# Fitting a nanobody to human RPB7

This site on human RPB7, a subunit of RNA polymerase II, posed a mixed chemical problem. A hydrophobic patch lay beside exposed backbone and several acidic side chains, so a binder had to cover oily surface without leaving nearby polar groups deprived of both water and partners. The binder was a 116-residue nanobody, with three binding loops (CDR1 to CDR3) on a supporting framework. All complexes were modeled, and all binding outcomes were predicted from them rather than measured.

Target sequence: MFYHISLEHEILLHPRYFGPNLLNTVKQKLFTEVEGTCTGKYGFVIAVTTIDNIGAGVIQPGRGFVLYPVKYKAIVFRPFKGEVVDAVVTQVNKVGLFTEIGPMSCFISRHSIPSEMEFDPNSNPPCYKTMDEDIVIQQDDEIRLKIVGTRVDKNDIFAIGSLMDDYLGLVS

Starting binder: EVQLVESGGGLVQPGRSLTLSCAASGFTLSRYIMGWYRQAPGKQRELVAAIRSSSTYYADSVKGRFTISRDNAKNSIYLQMNSLRPEDTALYYCAAWGSGGAGKYWGQGTQVTVSS

Predicted complex (target, then binder):
């Protein structure tokens, strides 16, 4: 899910960039440092929309670097528990399915895969399949999953998913 | 060789419609957050719309007029632009955002000009 939120970031600036282009340098450094990164609980920054405030610089001890606090708004991508989303399978093994929801990793335990689907380690690539081979899930397949939990770990967010509902699974 | 190629831009009258296309090659589009950006002369580039699976975002200036969509079979995204206004005049770019905060890919842009 996409959200428009307010964030803060500190920009460390080398003295060589002081001058009439200071504001443009701070703006470009902000975009480079935050776009495409994870902000922990707020999710993945897709685009900075506005720069609301560039605070007073704080001279750092030593070589005269200056730290600028910047307040900005951004569009973030942050899936939540209970959402049904499509993901791409990146790895299949005996413990489950490893998937990606855009920039976010999502793991589906074998216990959250319908029991009708068995792991086949001998296929190339490995897969989960029904006995009649009507449904096969393997690397690079797109699947529909339900997010049952998320974990925030410093600058990362991960999801746990399930295929246990009738409308979940392989998306052809 | 990752590529994003935009098409469908042109000169249109106010109130008319236009459909932009972005074809991806060198990667599977469904793994990415896809978006449309625009940059008018003398202005900052702005995010117009984004899509991941069924989740969408629209800038306030285009809500209700523009629709982003995705066709995985054609490895493409589209921007349907209705009720075009002169302020929609810009160079429109397709963009893709990879997993793990990795690279961002950009197209070369397609010009949309809304003028009477």
């Amino acid at each position: 899910m996409f959200y428009h939120i307010s964030l803060e970031h500190e920009i460390l600036l080398h003295p060589r960039y002081f001058g009439p282009n200071l504001l443009n340098t701070v703006k470009q450094k902000l975009f480079t440092e935050v776009e495409g990164t994870c902000t922990g609980k707020y999710g993945f920054v897709i685009a900075v929309t506005t720069i609301d405030n560039i605070g007073a610089g704080v001279i750092q001890p030593g070589r005269g670097f200056v730290l600028y606090p910047v307040k900005y708004k951004a569009i973030v991508f942050r899936p939540f528990k209970g959402e049904v989303v499509d993901a791409v399978v990146t790895q299949v093994n005996k413990v489950g399915l490893f998937t990606e929801i855009g920039p976010m990793s999502c793991f589906i335990s074998r216990h959250s895969i319908p029991s009708e689907m068995e792991f086949d380690p001998n296929s190339n690539p490995p897969c989960y399949k029904t006995m009649d081979e009507d449904i096969v899930i393997q690397q690079d397949d797109e699947i529909r999953l339900k997010i049952v939990g998320t974990r925030v770990d410093k600058n990362d967010i991960f999801a746990i998913g399930s295929l246990m509902d009738d409308y979940l699974g392989l998306v052809s | 060789e990752v590529q994003l190629v935009e098409s469908g831009g042109g000169l249109v009258q106010p109130g008319r419609s236009l459909t932009l296309s972005c074809a991806a090659s060198g990667f599977t589009l469904s793994r990415y957050i896809m978006g449309w950006y625009r940059q008018a002369p003398g202005k900052q580039r702005e995010l117009v719309a984004a899509i991941r699976s069924s989740s969408t975002y629209y800038a306030d200036s285009v809500k209700g007029r523009f629709t982003i969509s995705r066709d995985n079979a054609k490895n493409s995204i589209y921007l349907q632009m209705n009720s075009l206004r002169p302020e929609d005049t810009a160079l429109y770019y397709c963009a893709a955002w990879g997993s793990g905060g990795a690279g961002k890919y950009w197209g070369q842009g397609t010009q949309v000009t809304v003028s009477s």

Numbering runs sequentially along each chain, not by an antibody scheme. Edited residues belong to the binder, and the residues they touch belong to the target. Each mutant was built on and compared with the working design, the best so far.

## Mutant 1

The edits were arginine 31 to histidine, tyrosine 57 to glutamate and glycine 101 to proline, in CDR1, CDR2 and CDR3 respectively. Arg31 had touched Val88, Tyr57 had covered Phe2 and Ile75, and Gly101 had grazed Gly36.

The predicted consequence was that binding held. His31 added Glu142 and Glu57 kept both hydrophobic partners, but binder Arg70 lost its salt bridge to Glu142. Gains and losses may have balanced, and the edits were not kept.

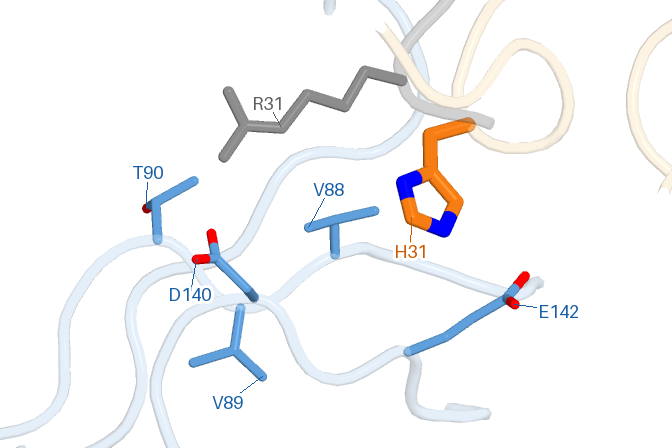
Arginine 31 to histidine near target Val88 and Glu142, with the old side chain gray, the new one orange and target residues blue. The close-ups each come from a single predicted structure, whose polar contacts are dashed; a bond that most other predictions lack is treated as absent in the text.

## Mutant 2

This mutant changed serine 30 to tyrosine, serine 53 to histidine and serine 55 to leucine. Ser30 had brushed Val88 and Glu142, Ser53 had hydrogen-bonded to the Asp86 backbone, and Ser55 had touched Met1 and Phe2.

Predicted binding was weaker than in the working design. His53 bonded to Asp86 and Glu142, while binder Arg70 and Asn72 both lost Glu142. The larger side chains may have displaced useful interactions.

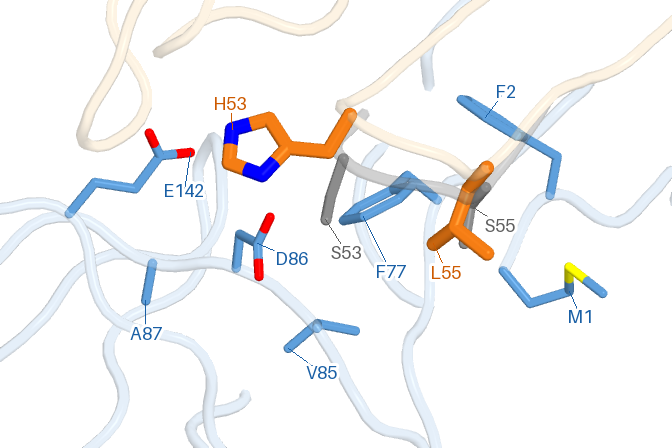
Serine 53 to histidine and serine 55 to leucine, with target Met1, Phe77, Asp86 and Glu142.

## Mutant 3

CDR3 received tryptophan 97 to arginine, serine 99 to alanine and glycine 101 to arginine. Trp97 had rested on Ile46, Ser99 had bonded to Glu100, and Gly101 had made little contact.

Modeled binding stayed put. Arg101 formed a salt bridge with Asp156 and Arg97 bonded to the Ile46 backbone, but Ala99 lacked serine's hydrogen bond. The new polar pairs perhaps only repaid the cost of shedding water.

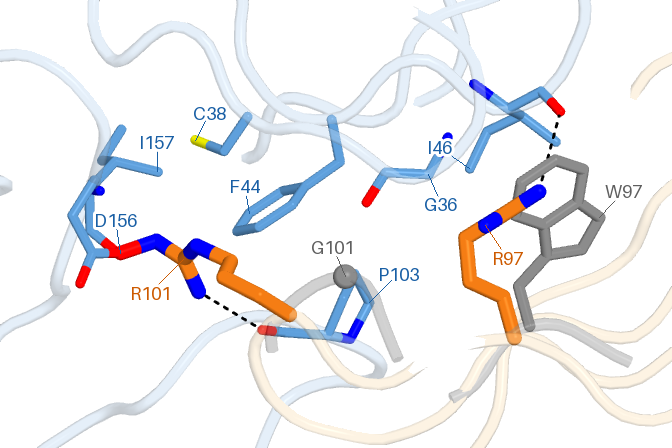
Glycine 101 to arginine and tryptophan 97 to arginine, with target Ile46 and Asp156.

## Mutant 4

Next came isoleucine 51 to valine, serine 55 to lysine and tryptophan 97 to isoleucine. Ile51 had grazed Phe2, Ser55 had met Met1 and Phe2, and Trp97 had covered Ile46.

Computed binding remained comparable. Each replacement kept the same partners, suggesting that contact with Ile46 did not require a large ring.

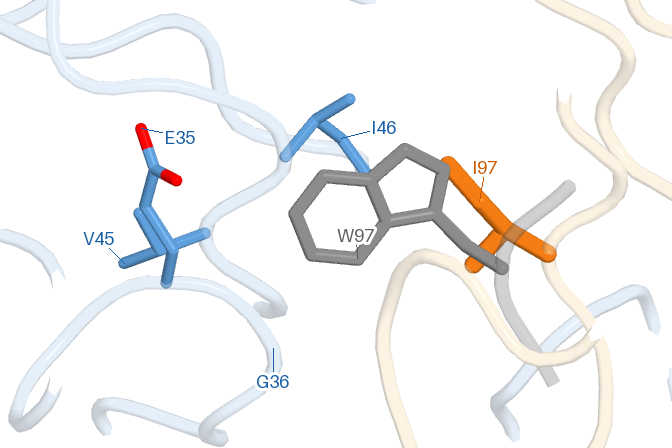
Tryptophan 97 to isoleucine, with target Val45 and Ile46.

## Mutant 5

The edits were tyrosine 57 to glutamine, serine 99 to tyrosine and glycine 100 to isoleucine. Tyr57 had touched Phe2 and Ile75, Ser99 had met Glu100 and Pro103, and Gly100 had no steady partner.

The mutant behaved in the model as a severely compromised binder. Ile100 reached Cys38, but Tyr99 lost Pro103 and the hydrogen bond to Glu100. Mutant 3 had tolerated those losses, so added bulk or reduced flexibility in CDR3 seemed a likelier cause.

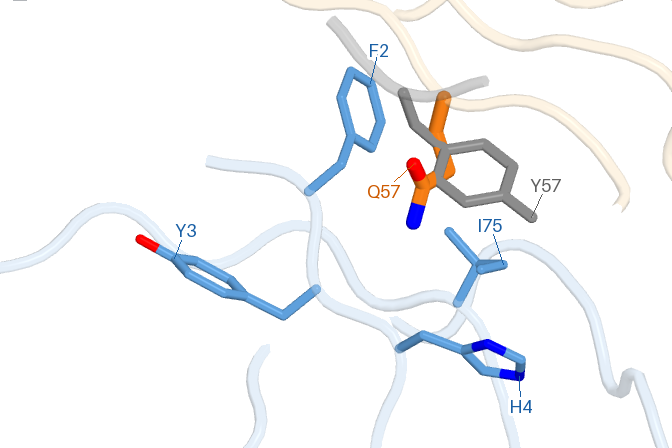
Tyrosine 57 to glutamine, with target Phe2 and Ile75.

## Mutant 6

CDR2 received arginine 52 to phenylalanine, serine 53 to glycine and tyrosine 57 to threonine. Arg52 had lain against Phe2, Phe77, Ile101 and Gly102, bonding to the Asp86 and Glu100 backbones. Ser53 had held Asp86, and Tyr57 had covered Phe2 and Ile75.

This was predicted to be a far better binder, and it became the working design. Phe52 kept arginine's packing partners and added Met1, while Gly53 released Asp86 and Thr57 released Ile75. A neutral ring plausibly suited this oily surface better than a charge, though no edit was tested alone.

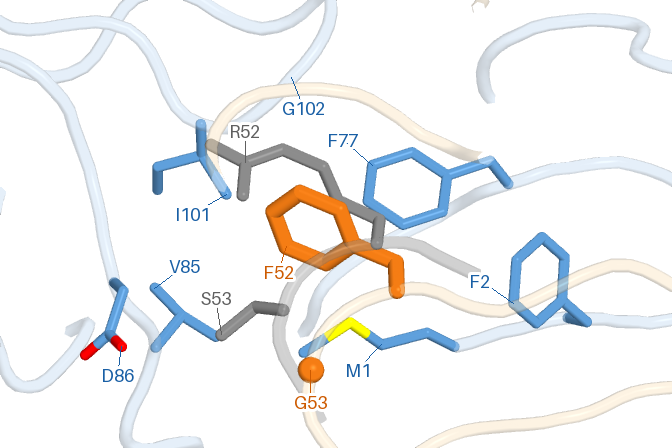
Arginine 52 to phenylalanine and serine 53 to glycine, with target Phe2, Phe77, Asp86 and Ile101.

## Mutant 7

This mutant changed arginine 31 to threonine, alanine 50 to isoleucine and isoleucine 51 to methionine. Arg31 had touched Val88 and paired with Glu100, while Ala50 and, marginally, Ile51 had met Phe2.

The modeled consequence was unchanged binding. Thr31 touched Asp86 through Val88 and Ile50 added Ile46, but the Glu100 salt bridge disappeared, possibly offsetting those gains.

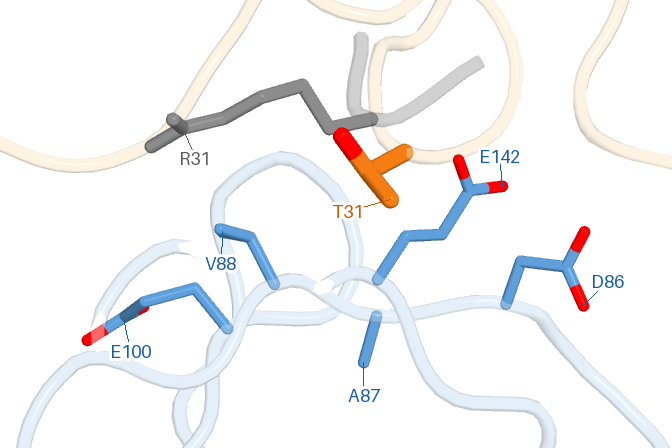
Arginine 31 to threonine, with target Asp86, Val88 and Glu100.

## Mutant 8

The edits were arginine 31 to asparagine, serine 55 to phenylalanine and tryptophan 97 to glutamate. Arg31 had engaged Val88 and Glu100, Ser55 had touched Met1 and Phe2, and Trp97 had covered Glu35, Gly36 and Ile46.

The predicted bond with the target was as strong as in the working design. Phe55 extended to Glu83 and Val85, whereas Glu97 scarcely reached the target. Packing gained in one loop may have replaced packing lost in another.

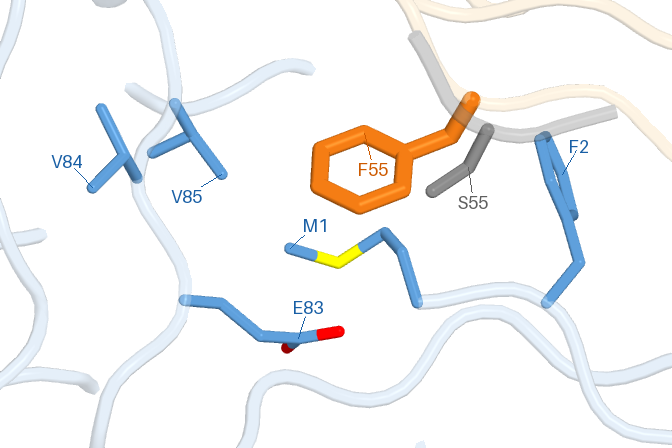
Serine 55 to phenylalanine, with target Met1, Glu83 and Val85.

## Mutant 9

Next came isoleucine 33 to leucine, phenylalanine 52 to arginine and serine 99 to proline. Ile33, in CDR1, had touched Phe2, Ile46, Phe77 and Pro103. Phe52 had covered the patch around Phe77, and Ser99 had bonded to Glu100.

Computed binding stayed level. Leu33 kept all four partners, Pro99 lost the hydrogen bond, and Arg52 formed a salt bridge with Glu142. That pairing may have compensated for the missing ring, and the result cautioned against crediting phenylalanine alone for mutant 6.

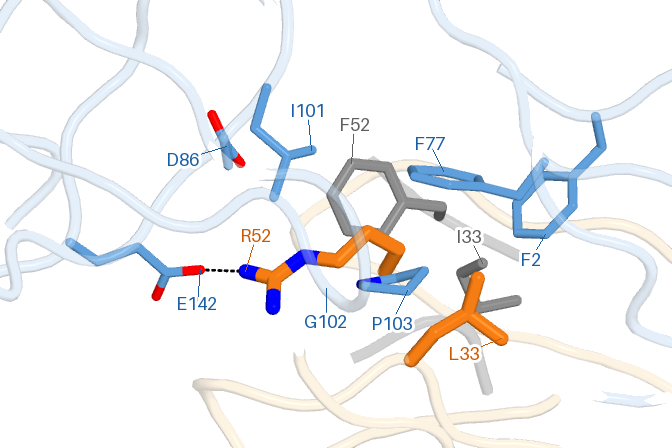
Phenylalanine 52 to arginine and isoleucine 33 to leucine, with target Phe2, Phe77 and Glu142.

## Mutant 10

The edits were arginine 31 to histidine, phenylalanine 52 to tyrosine and lysine 104 to arginine. Arg31 had engaged Val88 and Glu100, Phe52 had covered the hydrophobic patch, and Lys104, in CDR3, had grazed Glu35.

Predicted binding improved slightly, and this became the working design. Tyr52 kept the ring's contacts and added hydrogen bonds to the Asp86 and Gly102 backbones, while Arg104 formed a salt bridge with Glu35. Together these probably outweighed His31's loss of Glu100.

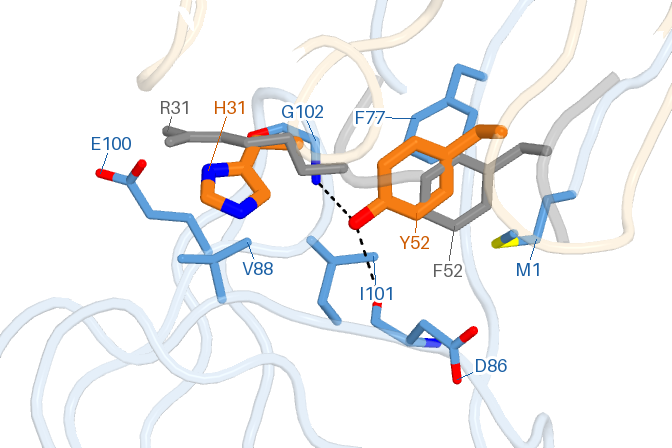
Phenylalanine 52 to tyrosine and arginine 31 to histidine, with target Asp86, Val88 and Gly102.

## Mutant 11

This mutant changed isoleucine 33 to asparagine, threonine 57 to leucine and tryptophan 97 to asparagine. Ile33 had touched Phe2, Phe77 and Pro103, Thr57 had met Phe2, and Trp97 had covered Gly36, Val45 and Ile46.

It behaved as a much poorer binder in the model. Leu57 added Ile75, but Asn33 lost Pro103 and Asn97 made only glancing contacts. Placing a polar amide against two target phenylalanines was a likely cost.

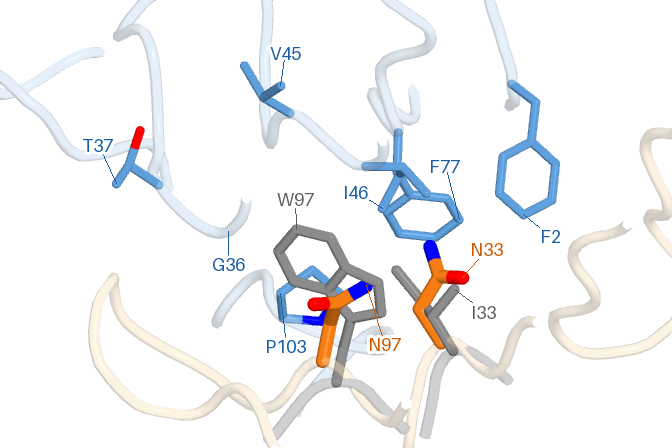
Isoleucine 33 to asparagine and tryptophan 97 to asparagine, with target Phe2, Ile46 and Phe77.

## Mutant 12

The edits were threonine 57 to tyrosine, tryptophan 97 to glutamine and glycine 101 to proline. Thr57 had touched Phe2, Trp97 had lain on Gly36, Val45 and Ile46, and Gly101 had brushed Pro103.

This was a slightly better predicted binder and became the working design. Tyr57 regained Ile75, and Gln97 bonded to the Val45 backbone. Either could have helped, as could loop stiffening by Pro101, which had no steady target contact.

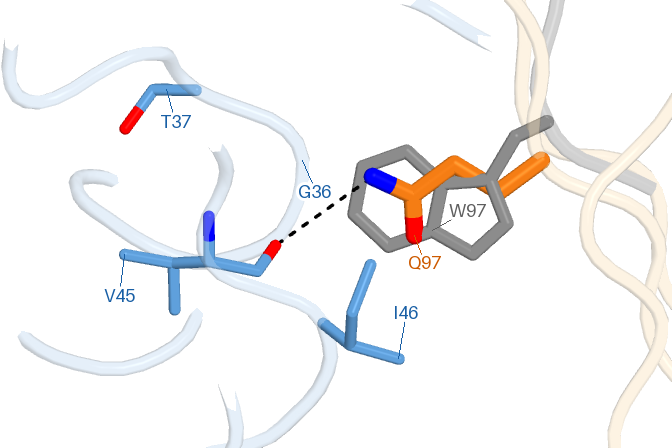
Tryptophan 97 to glutamine, with target Gly36, Val45 and Ile46.

## Mutant 13

Next came isoleucine 33 to valine, glutamine 97 to arginine and serine 99 to proline. Ile33 had touched Phe2, Ile46, Phe77 and Pro103, while Gln97 and Ser99 had bonded to Val45 and Glu100 respectively.

The predicted consequence was worse binding. Arg97 paired with Glu35, but Val33 lost Pro103, Pro99 lost Glu100, and binder Tyr37 and Gln44 lost hydrogen bonds. Arg97 and Pro99 had each appeared in tolerated combinations, making the shorter valine a reasonable suspect.

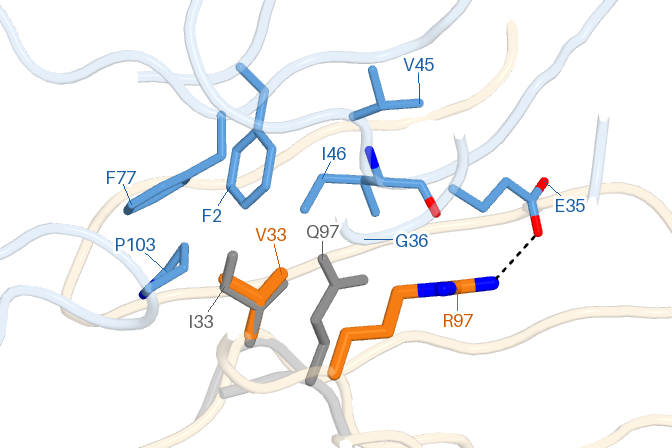
Isoleucine 33 to valine and glutamine 97 to arginine, with target Glu35, Ile46 and Pro103.

## Mutant 14

This mutant changed serine 30 to tyrosine, alanine 50 to leucine and isoleucine 51 to valine. Ser30 had grazed Glu142, Ala50 had rested on Phe2, and Ile51 had skimmed it.

Modeled binding was as strong as in the working design. Tyr30 reached Val88, Asp140 and Glu142, and Leu50 added Ile46. Hydrogen bonds lost by binder Tyr37 and Gln44 may have canceled the benefit.

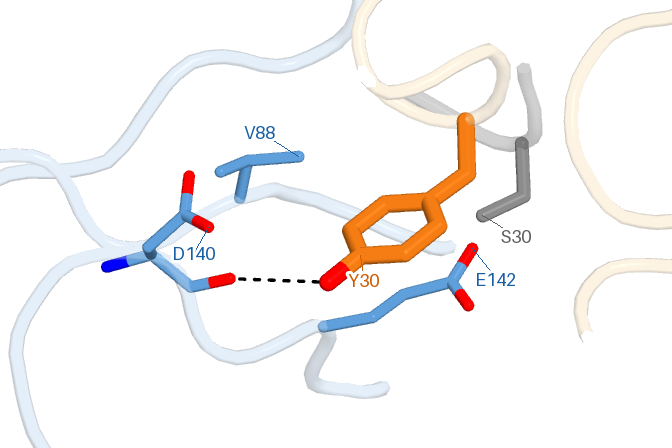
Serine 30 to tyrosine, with target Val88, Asp140 and Glu142.

## Mutant 15

The edits were histidine 31 to serine, tyrosine 52 to arginine and serine 55 to leucine. His31 had touched Val88, Tyr52 had combined packing around Phe77 with backbone hydrogen bonds, and Ser55 had met Met1 and Phe2.

Predicted binding went down sharply. Ser31 and Leu55 kept their partners. Arg52 paired with Glu142 but lost Ile101 and Gly102, and binder Arg104 lost its Glu35 salt bridge. Arginine had retained Ile101 in mutant 9, so a poorer fit here may have contributed.

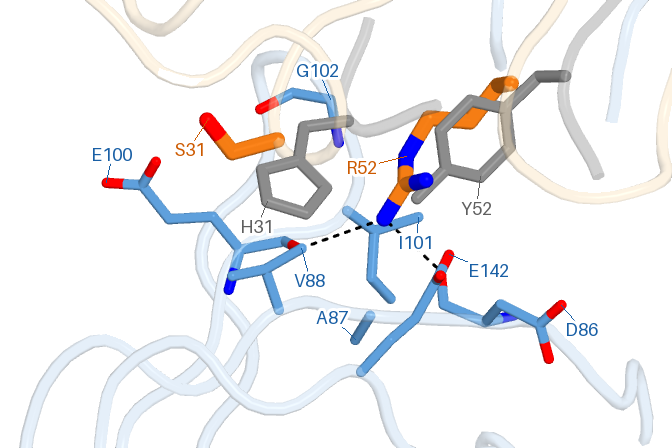
Tyrosine 52 to arginine and histidine 31 to serine, with target Val88, Ile101 and Glu142.

## Mutant 16

Next came histidine 31 to isoleucine, glutamine 97 to tyrosine and arginine 104 to lysine. The old residues had engaged Val88, the Val45 backbone and Glu35 respectively.

Computed binding deteriorated. Ile31 added Glu142, Tyr97 bonded to the Ile46 backbone, and Lys104 kept the salt bridge. These contacts did not explain the decline, though losses elsewhere, including binder Ser99's contact with Pro103, might have mattered.

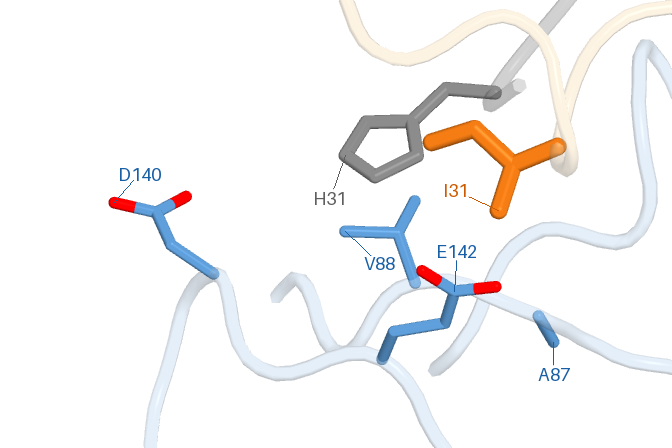
Histidine 31 to isoleucine, with target Val88 and Glu142.

## Mutant 17

This mutant changed isoleucine 33 to tyrosine, tyrosine 52 to methionine and glycine 98 to tyrosine. Ile33 and Tyr52 had shared the patch around Phe77, and Gly98 had brushed Pro103.

It behaved in the model as a greatly weakened binder. Tyr98 bonded to Glu100, but Tyr33 lost Phe77 and Pro103, and Met52 lacked tyrosine's backbone bonds. Disturbing both central residues probably cost more than the new bond returned.

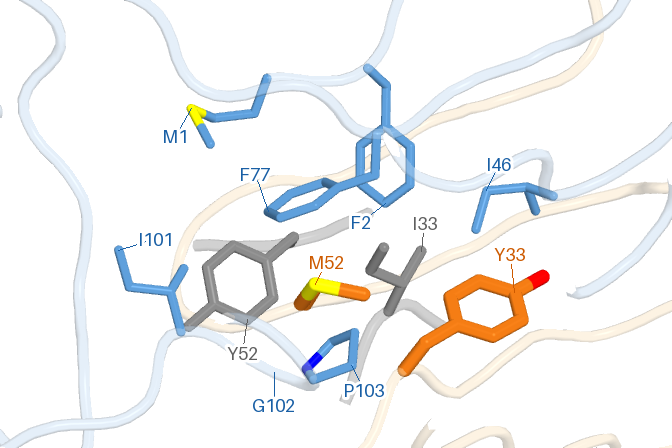
Tyrosine 52 to methionine and isoleucine 33 to tyrosine, with target Phe2, Phe77 and Pro103.

## Mutant 18

The edits were threonine 56 to tryptophan, tyrosine 57 to phenylalanine and glycine 98 to isoleucine. Thr56 had grazed Phe2, Tyr57 had covered Phe2 and Ile75, and Gly98 had skimmed Pro103.

This was a worse predicted binder than the working design. Phe57 kept both partners, Trp56 and Ile98 made little contact, and binder Tyr37 and Gln44 lost hydrogen bonds. The extra bulk may have shifted the framework against the target.

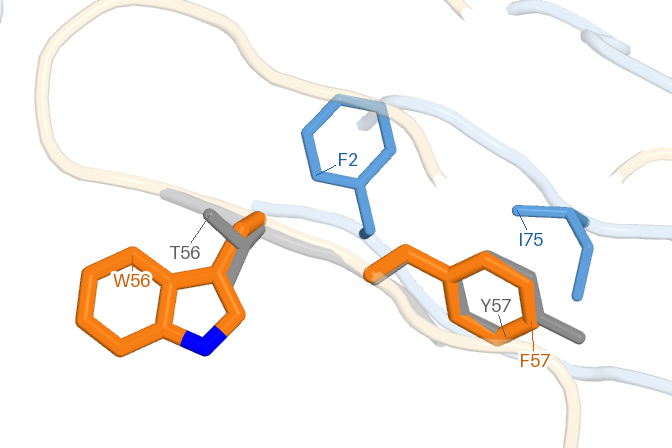
Tyrosine 57 to phenylalanine and threonine 56 to tryptophan, with target Phe2 and Ile75.

## What this target wants

The best design was mutant 12, which carried forward edits from mutants 6 and 10 and was predicted to bind far better than the start. It differed from the starting binder by His31, Tyr52, Gly53, Gln97, Pro101 and Arg104.

Final binder: EVQLVESGGGLVQPGRSLTLSCAASGFTLSHYIMGWYRQAPGKQRELVAAIYGSSTYYADSVKGRFTISRDNAKNSIYLQMNSLRPEDTALYYCAAQGSGPAGRYWGQGTQVTVSS

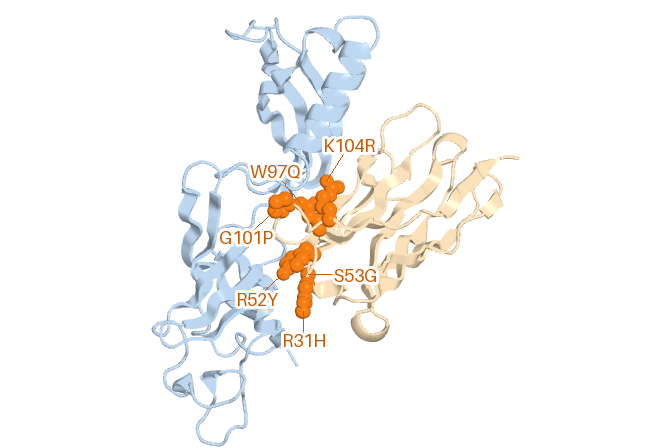
The final complex, with the target pale blue, the binder pale orange and side chains that differ from the start as orange spheres.

Because edits always came in groups, preferences at single positions are inferences. The predictions favored an interface centered on binder positions 33 and 52, covering target Phe2, Ile46, Phe77 and Ile101 through Pro103. Position 33 suited isoleucine or leucine. Position 52 did best with tyrosine, whose ring covered hydrophobic surface while its hydroxyl could bond to backbone.

Around that center, the favored binder placed Tyr57 against target Phe2 and Ile75, a small Ser99 beside target Glu100, and a positive Arg104 opposite target Glu35. Its framework residues Tyr37, Gln44 and Leu47 added support, while positions 31, 50 and 97 accepted varied side chains.

The predictions disfavored combinations with a polar, shorter or aromatic residue at binder position 33, replacement of Tyr52, or bulk in place of Gly98 and Gly100. Extra contacts at the acidic rim seldom brought a predicted gain, so the results favored preserving the central fit over reaching for more surface.